Client: The target is large ribosomal subunit protein uL23 from Natranaerobius thermophilus.

Target sequence: MDPRDVIIKPWITEQSTDQMEENKYTFVVAKDANKTQIKDAVQKLFGVKVKQVNTMNMKGKPKRLGIYQGKTPSWKKAIITLTDDSKAIDLFE

Starting nanobody, numbered sequentially along its chain: QLQLVESGGGLVQAGGSMRLSCAASRNIEDLLYGWHRQAPGKQRELVAKIRKTVQRYADSVKGRFTISRDNTKNTVYLQMNSLKVEDTAVYYCAALDNDIWASYWGQGTQVTVSS

Consultant: The structures and binding effects discussed here are all computed predictions, not measurements.

Client: The first round is R51→G, in the binder's CDR2. What happens?

Consultant: It is predicted to be harmless. Arginine lies against target I12 and T13, whereas glycine only grazes target E14. A few contacts elsewhere disappear, but the backbone of binder K52 gains a hydrogen bond to E14, which may compensate. The starting design remains the parent sequence.

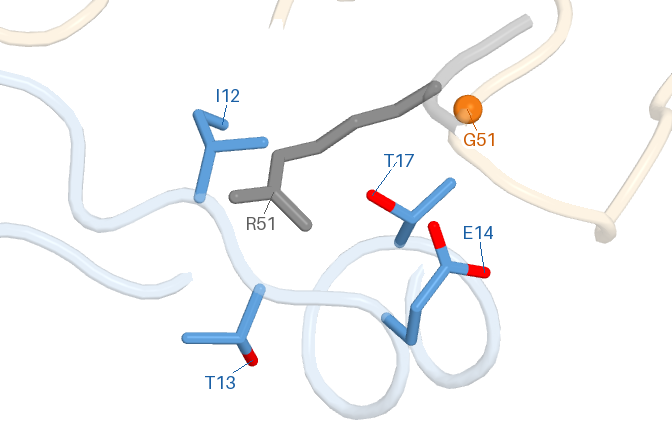
R51→G beside target I12, T13, E14 and T17, with the old side chain gray, the new one orange and target residues blue. Each close-up shows one of several predicted models, with close polar atoms joined by dashes; the description keeps to bonds found in a majority of the models.

Client: What about L32→M, in CDR1?

Consultant: The prediction is essentially level. Methionine keeps leucine's contact with target F92 and also reaches target I12 and T17, while binder N98 loses its hydrogen bond to the target backbone. Touching more residues brings no net gain, so leucine stays.

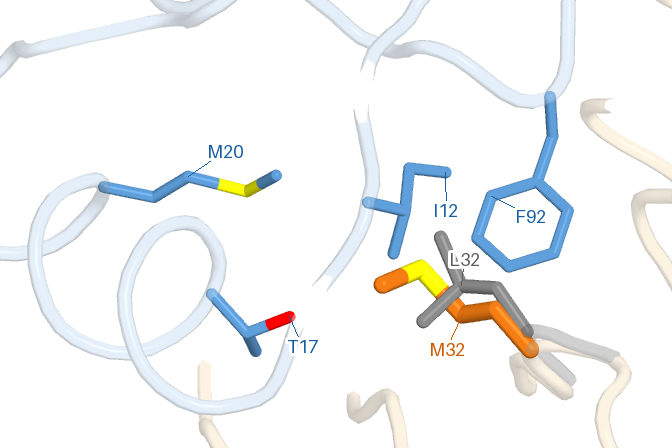
L32→M with target I12, T17, M20 and F92.

Client: How does L96→T, in CDR3, fare?

Consultant: It comes out far behind in the prediction. Leucine nestles against target L91 and F92, two hydrophobic loop residues. The variant cannot be placed reliably on the target, so its contacts are unknown, but a shorter, partly polar side chain probably covers that patch poorly.

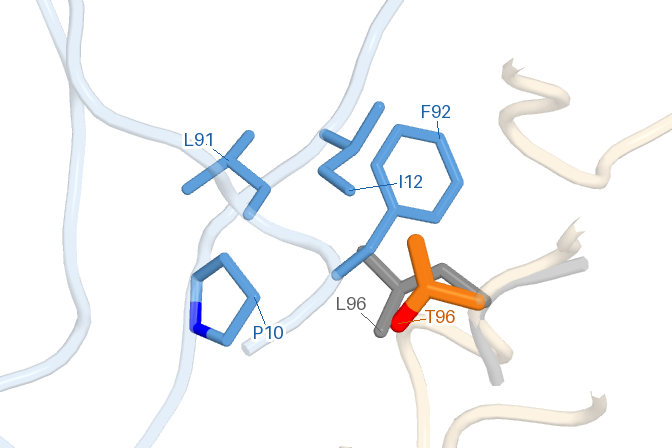
L96→T with target P10, I12, L91 and F92.

Client: And A94→T, at the base of CDR3?

Consultant: The modelled interface holds steady. Alanine and threonine both touch target F92, suggesting room for a slightly larger side chain but no reward for it. The parent sequence keeps alanine.

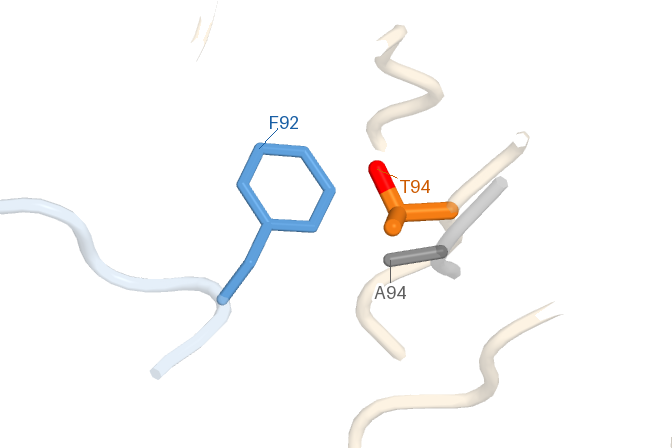
A94→T next to target F92.

Client: What does A94→L do at the same position?

Consultant: It is expected to hurt badly. Alanine sits against target F92, and with leucine no dependable bound arrangement emerges. Since threonine is tolerated, I infer a size limit: leucine suits an aromatic ring chemically, but may take up the space that ring needs.

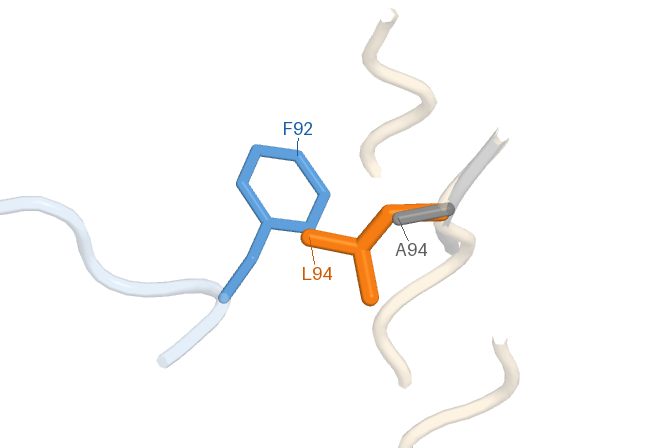
A94→L laid onto the earlier design's pose, beside target F92.

Client: How about D99→E, in CDR3?

Consultant: That is predicted to be neutral. Either acidic side chain forms a salt bridge with target K9, on a strand. The flexible lysine presumably accommodates both lengths, and aspartate stays.

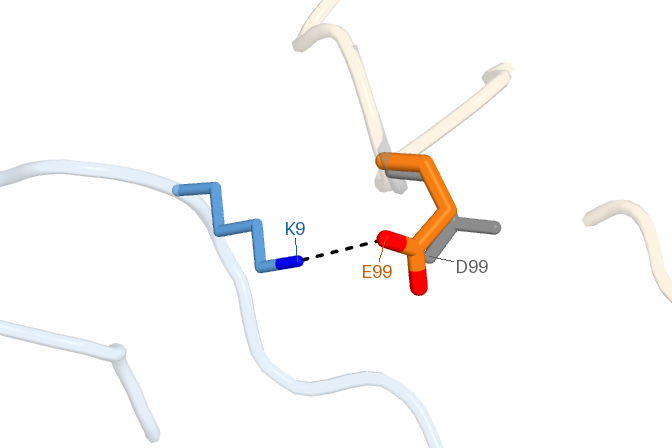
D99→E alongside target K9.

Client: What comes of W101→H, also in CDR3?

Consultant: The modelled interface deteriorates. Tryptophan spreads across target I7, I8, K9, P10, F27 and F46. Histidine makes a hydrogen bond to the I8 backbone but rests against only K9 and P10, and the salt bridges from binder K62 and D99 also go. The small polar ring apparently cannot replace broad coverage of this largely hydrophobic surface.

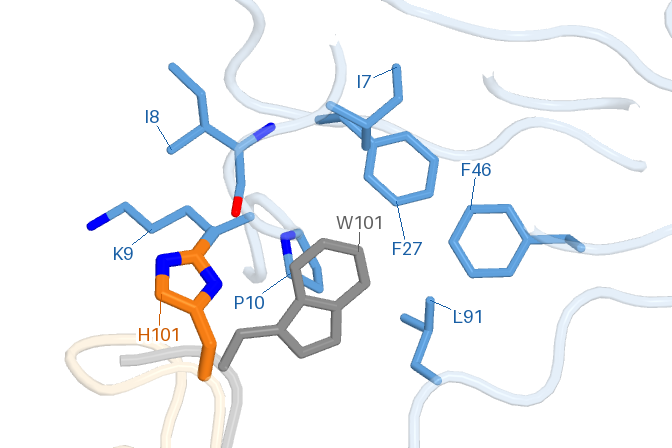
W101→H among target I7, I8, K9, P10, F27, F46 and L91.

Client: What is the result for G34→Y, in CDR1?

Consultant: It is predicted to be very harmful. Glycine just brushes target F92, and the tyrosine variant has no trustworthy placement. Crowding is a plausible cause, since having no side chain here may be what leaves room for F92.

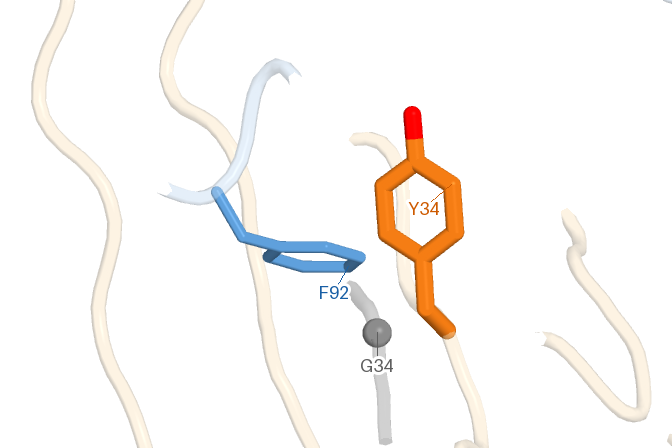
G34→Y near target F92.

Client: And N98→Q, in CDR3?

Consultant: This one comes out ahead in the prediction. Asparagine touches target P10 and I12 and hydrogen-bonds to the P10 backbone. Glutamine stays against I12 and bonds to that residue's backbone instead. Its extra methylene may let the amide reach a better-placed partner. Q98 enters the parent sequence.

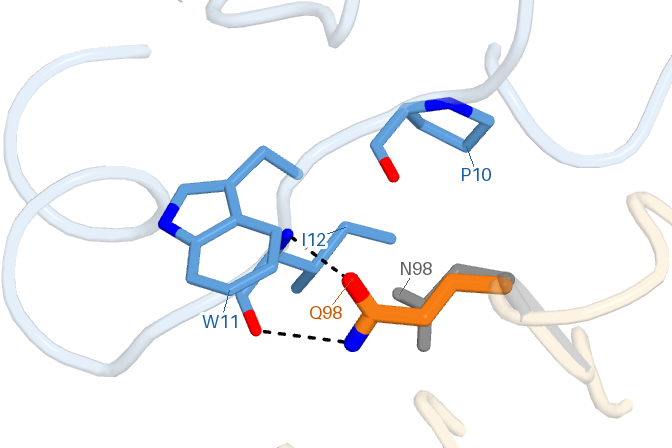
N98→Q with target P10, W11 and I12.

Client: With Q98 in place, how does A94→L fare?

Consultant: Again it falls far behind in the prediction. Alanine's contact with target F92 gives way to a complex too uncertain to interpret. The replacement at binder position 98 seems to do nothing for the suspected crowding, and alanine remains.

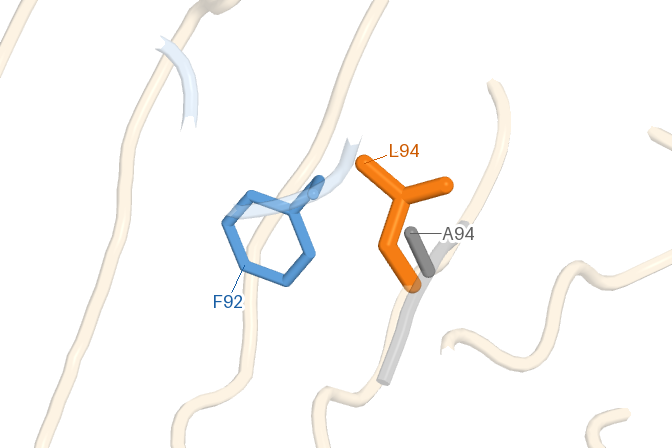
A94→L beside target F92.

Client: What about R56→L, in CDR2?

Consultant: The modelled interface improves. Arginine lies against D18 and E21 on a target helix, forming a salt bridge with D18. Leucine gives up that bridge and meets target T17, M20 and E21, while binder R51 gains contact with T17. Nonpolar packing on this part of the helix seems to repay the lost charge pair. L56 is carried forward.

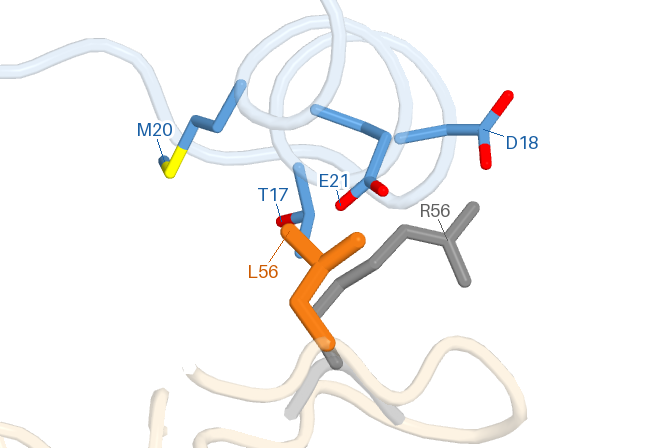
R56→L with target T17, D18, M20 and E21.

Client: How does R51→Y turn out?

Consultant: It is expected to help. In this parent sequence, arginine hydrogen-bonds to the backbone of target I12 and touches I12, T13 and T17. Tyrosine keeps all of that and adds target E14. Elsewhere, binder K49 picks up target F92 and binder L96 loses I12. A broad, rigid ring probably fits this loop-to-helix junction better than a flexible chain. Y51 joins L56 and Q98.

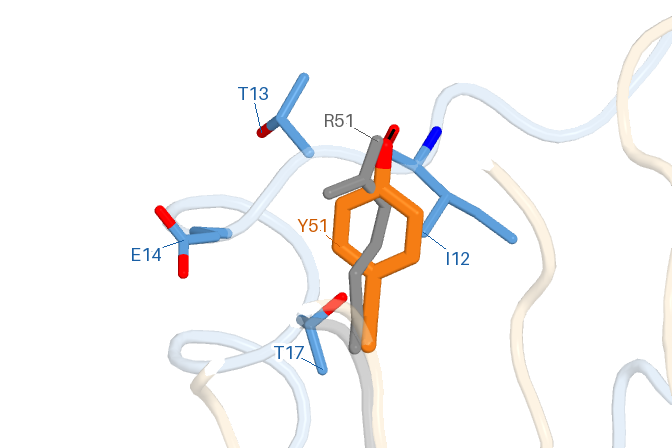
R51→Y with target I12, T13, E14 and T17.

Client: What happens with L56→K?

Consultant: The two come out about even in the prediction. Lysine keeps target T17 and E21 and trades M20 for a salt bridge with D18, while binder K49 loses target F92. So the position need not be strictly hydrophobic. Leucine and lysine both reach T17, which arginine does not, and that may matter more than charge. Leucine stays.

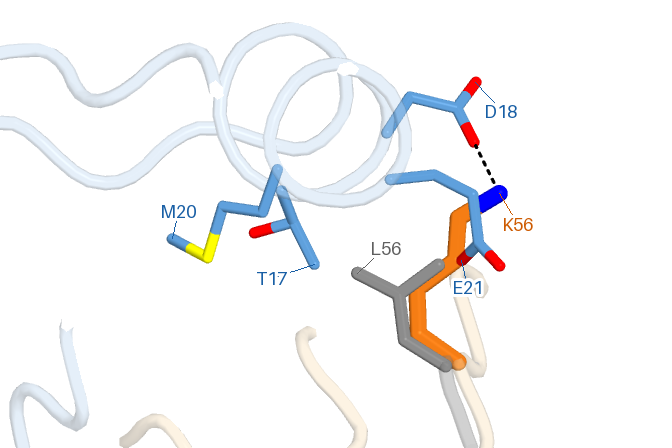
L56→K beside target T17, D18, M20 and E21.

Client: And S103→T, in CDR3?

Consultant: It is expected neither to help nor to hurt. Both residues touch target F92 and hydrogen-bond to its backbone, as fits their shared hydroxyl. Binder L96 regains contact with target I12, without evident benefit, and serine is retained.

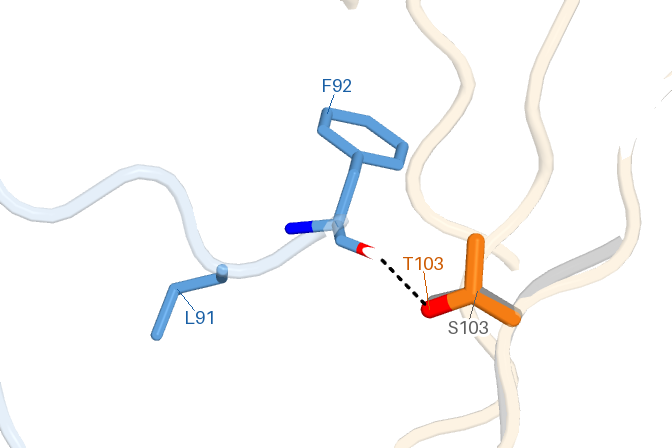
S103→T with target L91 and F92.

Client: What does Y51→F do?

Consultant: The modelled interface is about as good as before. Phenylalanine loses the hydrogen bond to the target I12 backbone yet still covers I12, T13, E14 and T17, though binder L56 slips off T17. This suggests that tyrosine's advantage lies mainly in its ring rather than its hydroxyl. The parent sequence keeps tyrosine.

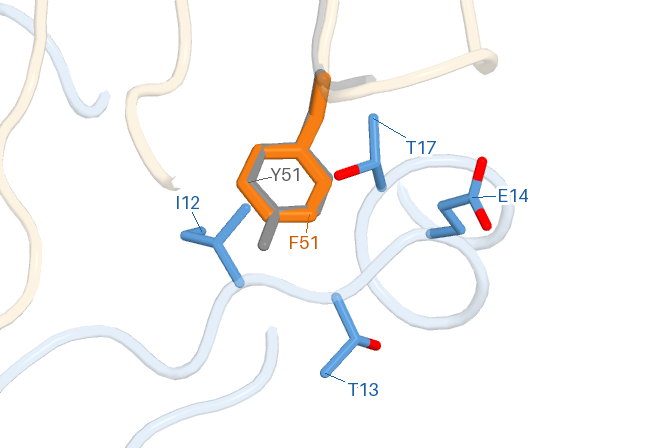
Y51→F against target I12, T13, E14 and T17.

Client: How about T53→Y, in CDR2?

Consultant: Little changes in the prediction. Threonine hydrogen-bonds to target E14 through both its backbone and its side chain, and tyrosine keeps only the backbone bond. The side-chain bond looks dispensable, and the ring finds no new partner, so threonine stays.

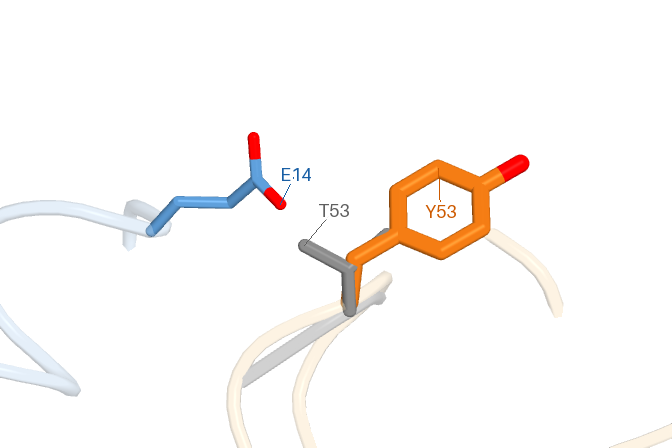
T53→Y next to target E14.

Client: And L32→T, in CDR1?

Consultant: That replacement is predicted to be harmless. Leucine touches target I12 and F92, while threonine reaches only F92. Binder K49 also loses target M20, and binder W101 loses target L45. The contacts do not explain why these losses cost so little. Leucine is kept.

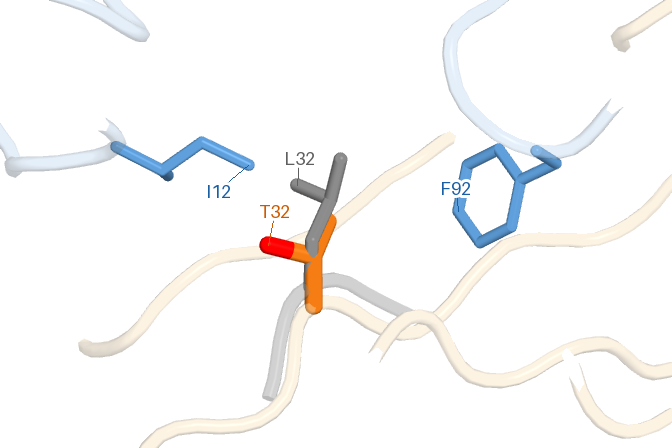
L32→T with target I12 and F92.

Client: Which design is best overall?

Consultant: The one carrying R51→Y + R56→L + N98→Q. It comes out far ahead of the start in the prediction, and its interface is modelled with confidence.

Its sequence is: QLQLVESGGGLVQAGGSMRLSCAASRNIEDLLYGWHRQAPGKQRELVAKIYKTVQLYADSVKGRFTISRDNTKNTVYLQMNSLKVEDTAVYYCAALDQDIWASYWGQGTQVTVSS

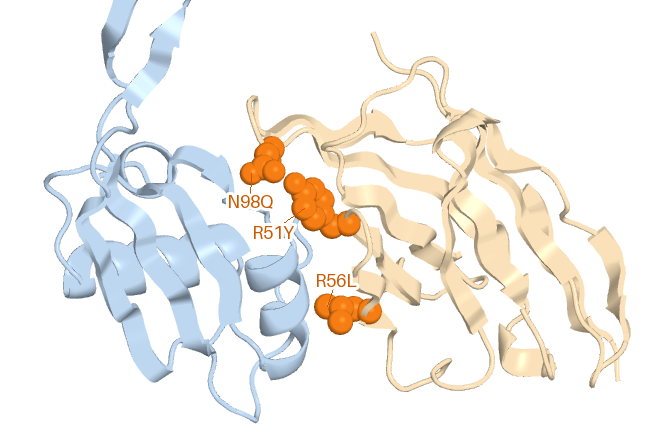
The whole final complex, with the target pale blue, the binder pale orange and the side chains that differ from the start as orange spheres.

Client: What does this target want from a binder?

Consultant: The predictions favor a close but uncrowded fit around target F92. That means a hydrophobic leucine at binder position 96, a small residue such as alanine or threonine at 94, and glycine at 34. Binder framework residues H36, L46 and W105 also surround F92, and binder R44 pairs with target E93, though no round tests them.

On the surface around target I7, P10, F27 and F46, they favor the large ring of binder W101. Along target I12 to E21, they prefer glutamine at binder position 98 to reach the backbone, an aromatic ring at 51, and leucine or lysine at 56 against the helix.

Binder positions 32 and 53 look permissive, and 99 and 103 accept conservative replacements that keep the acid or the hydroxyl. What the predictions argue against is adding much bulk at 34 or 94, or putting smaller, more polar side chains at 96 or 101.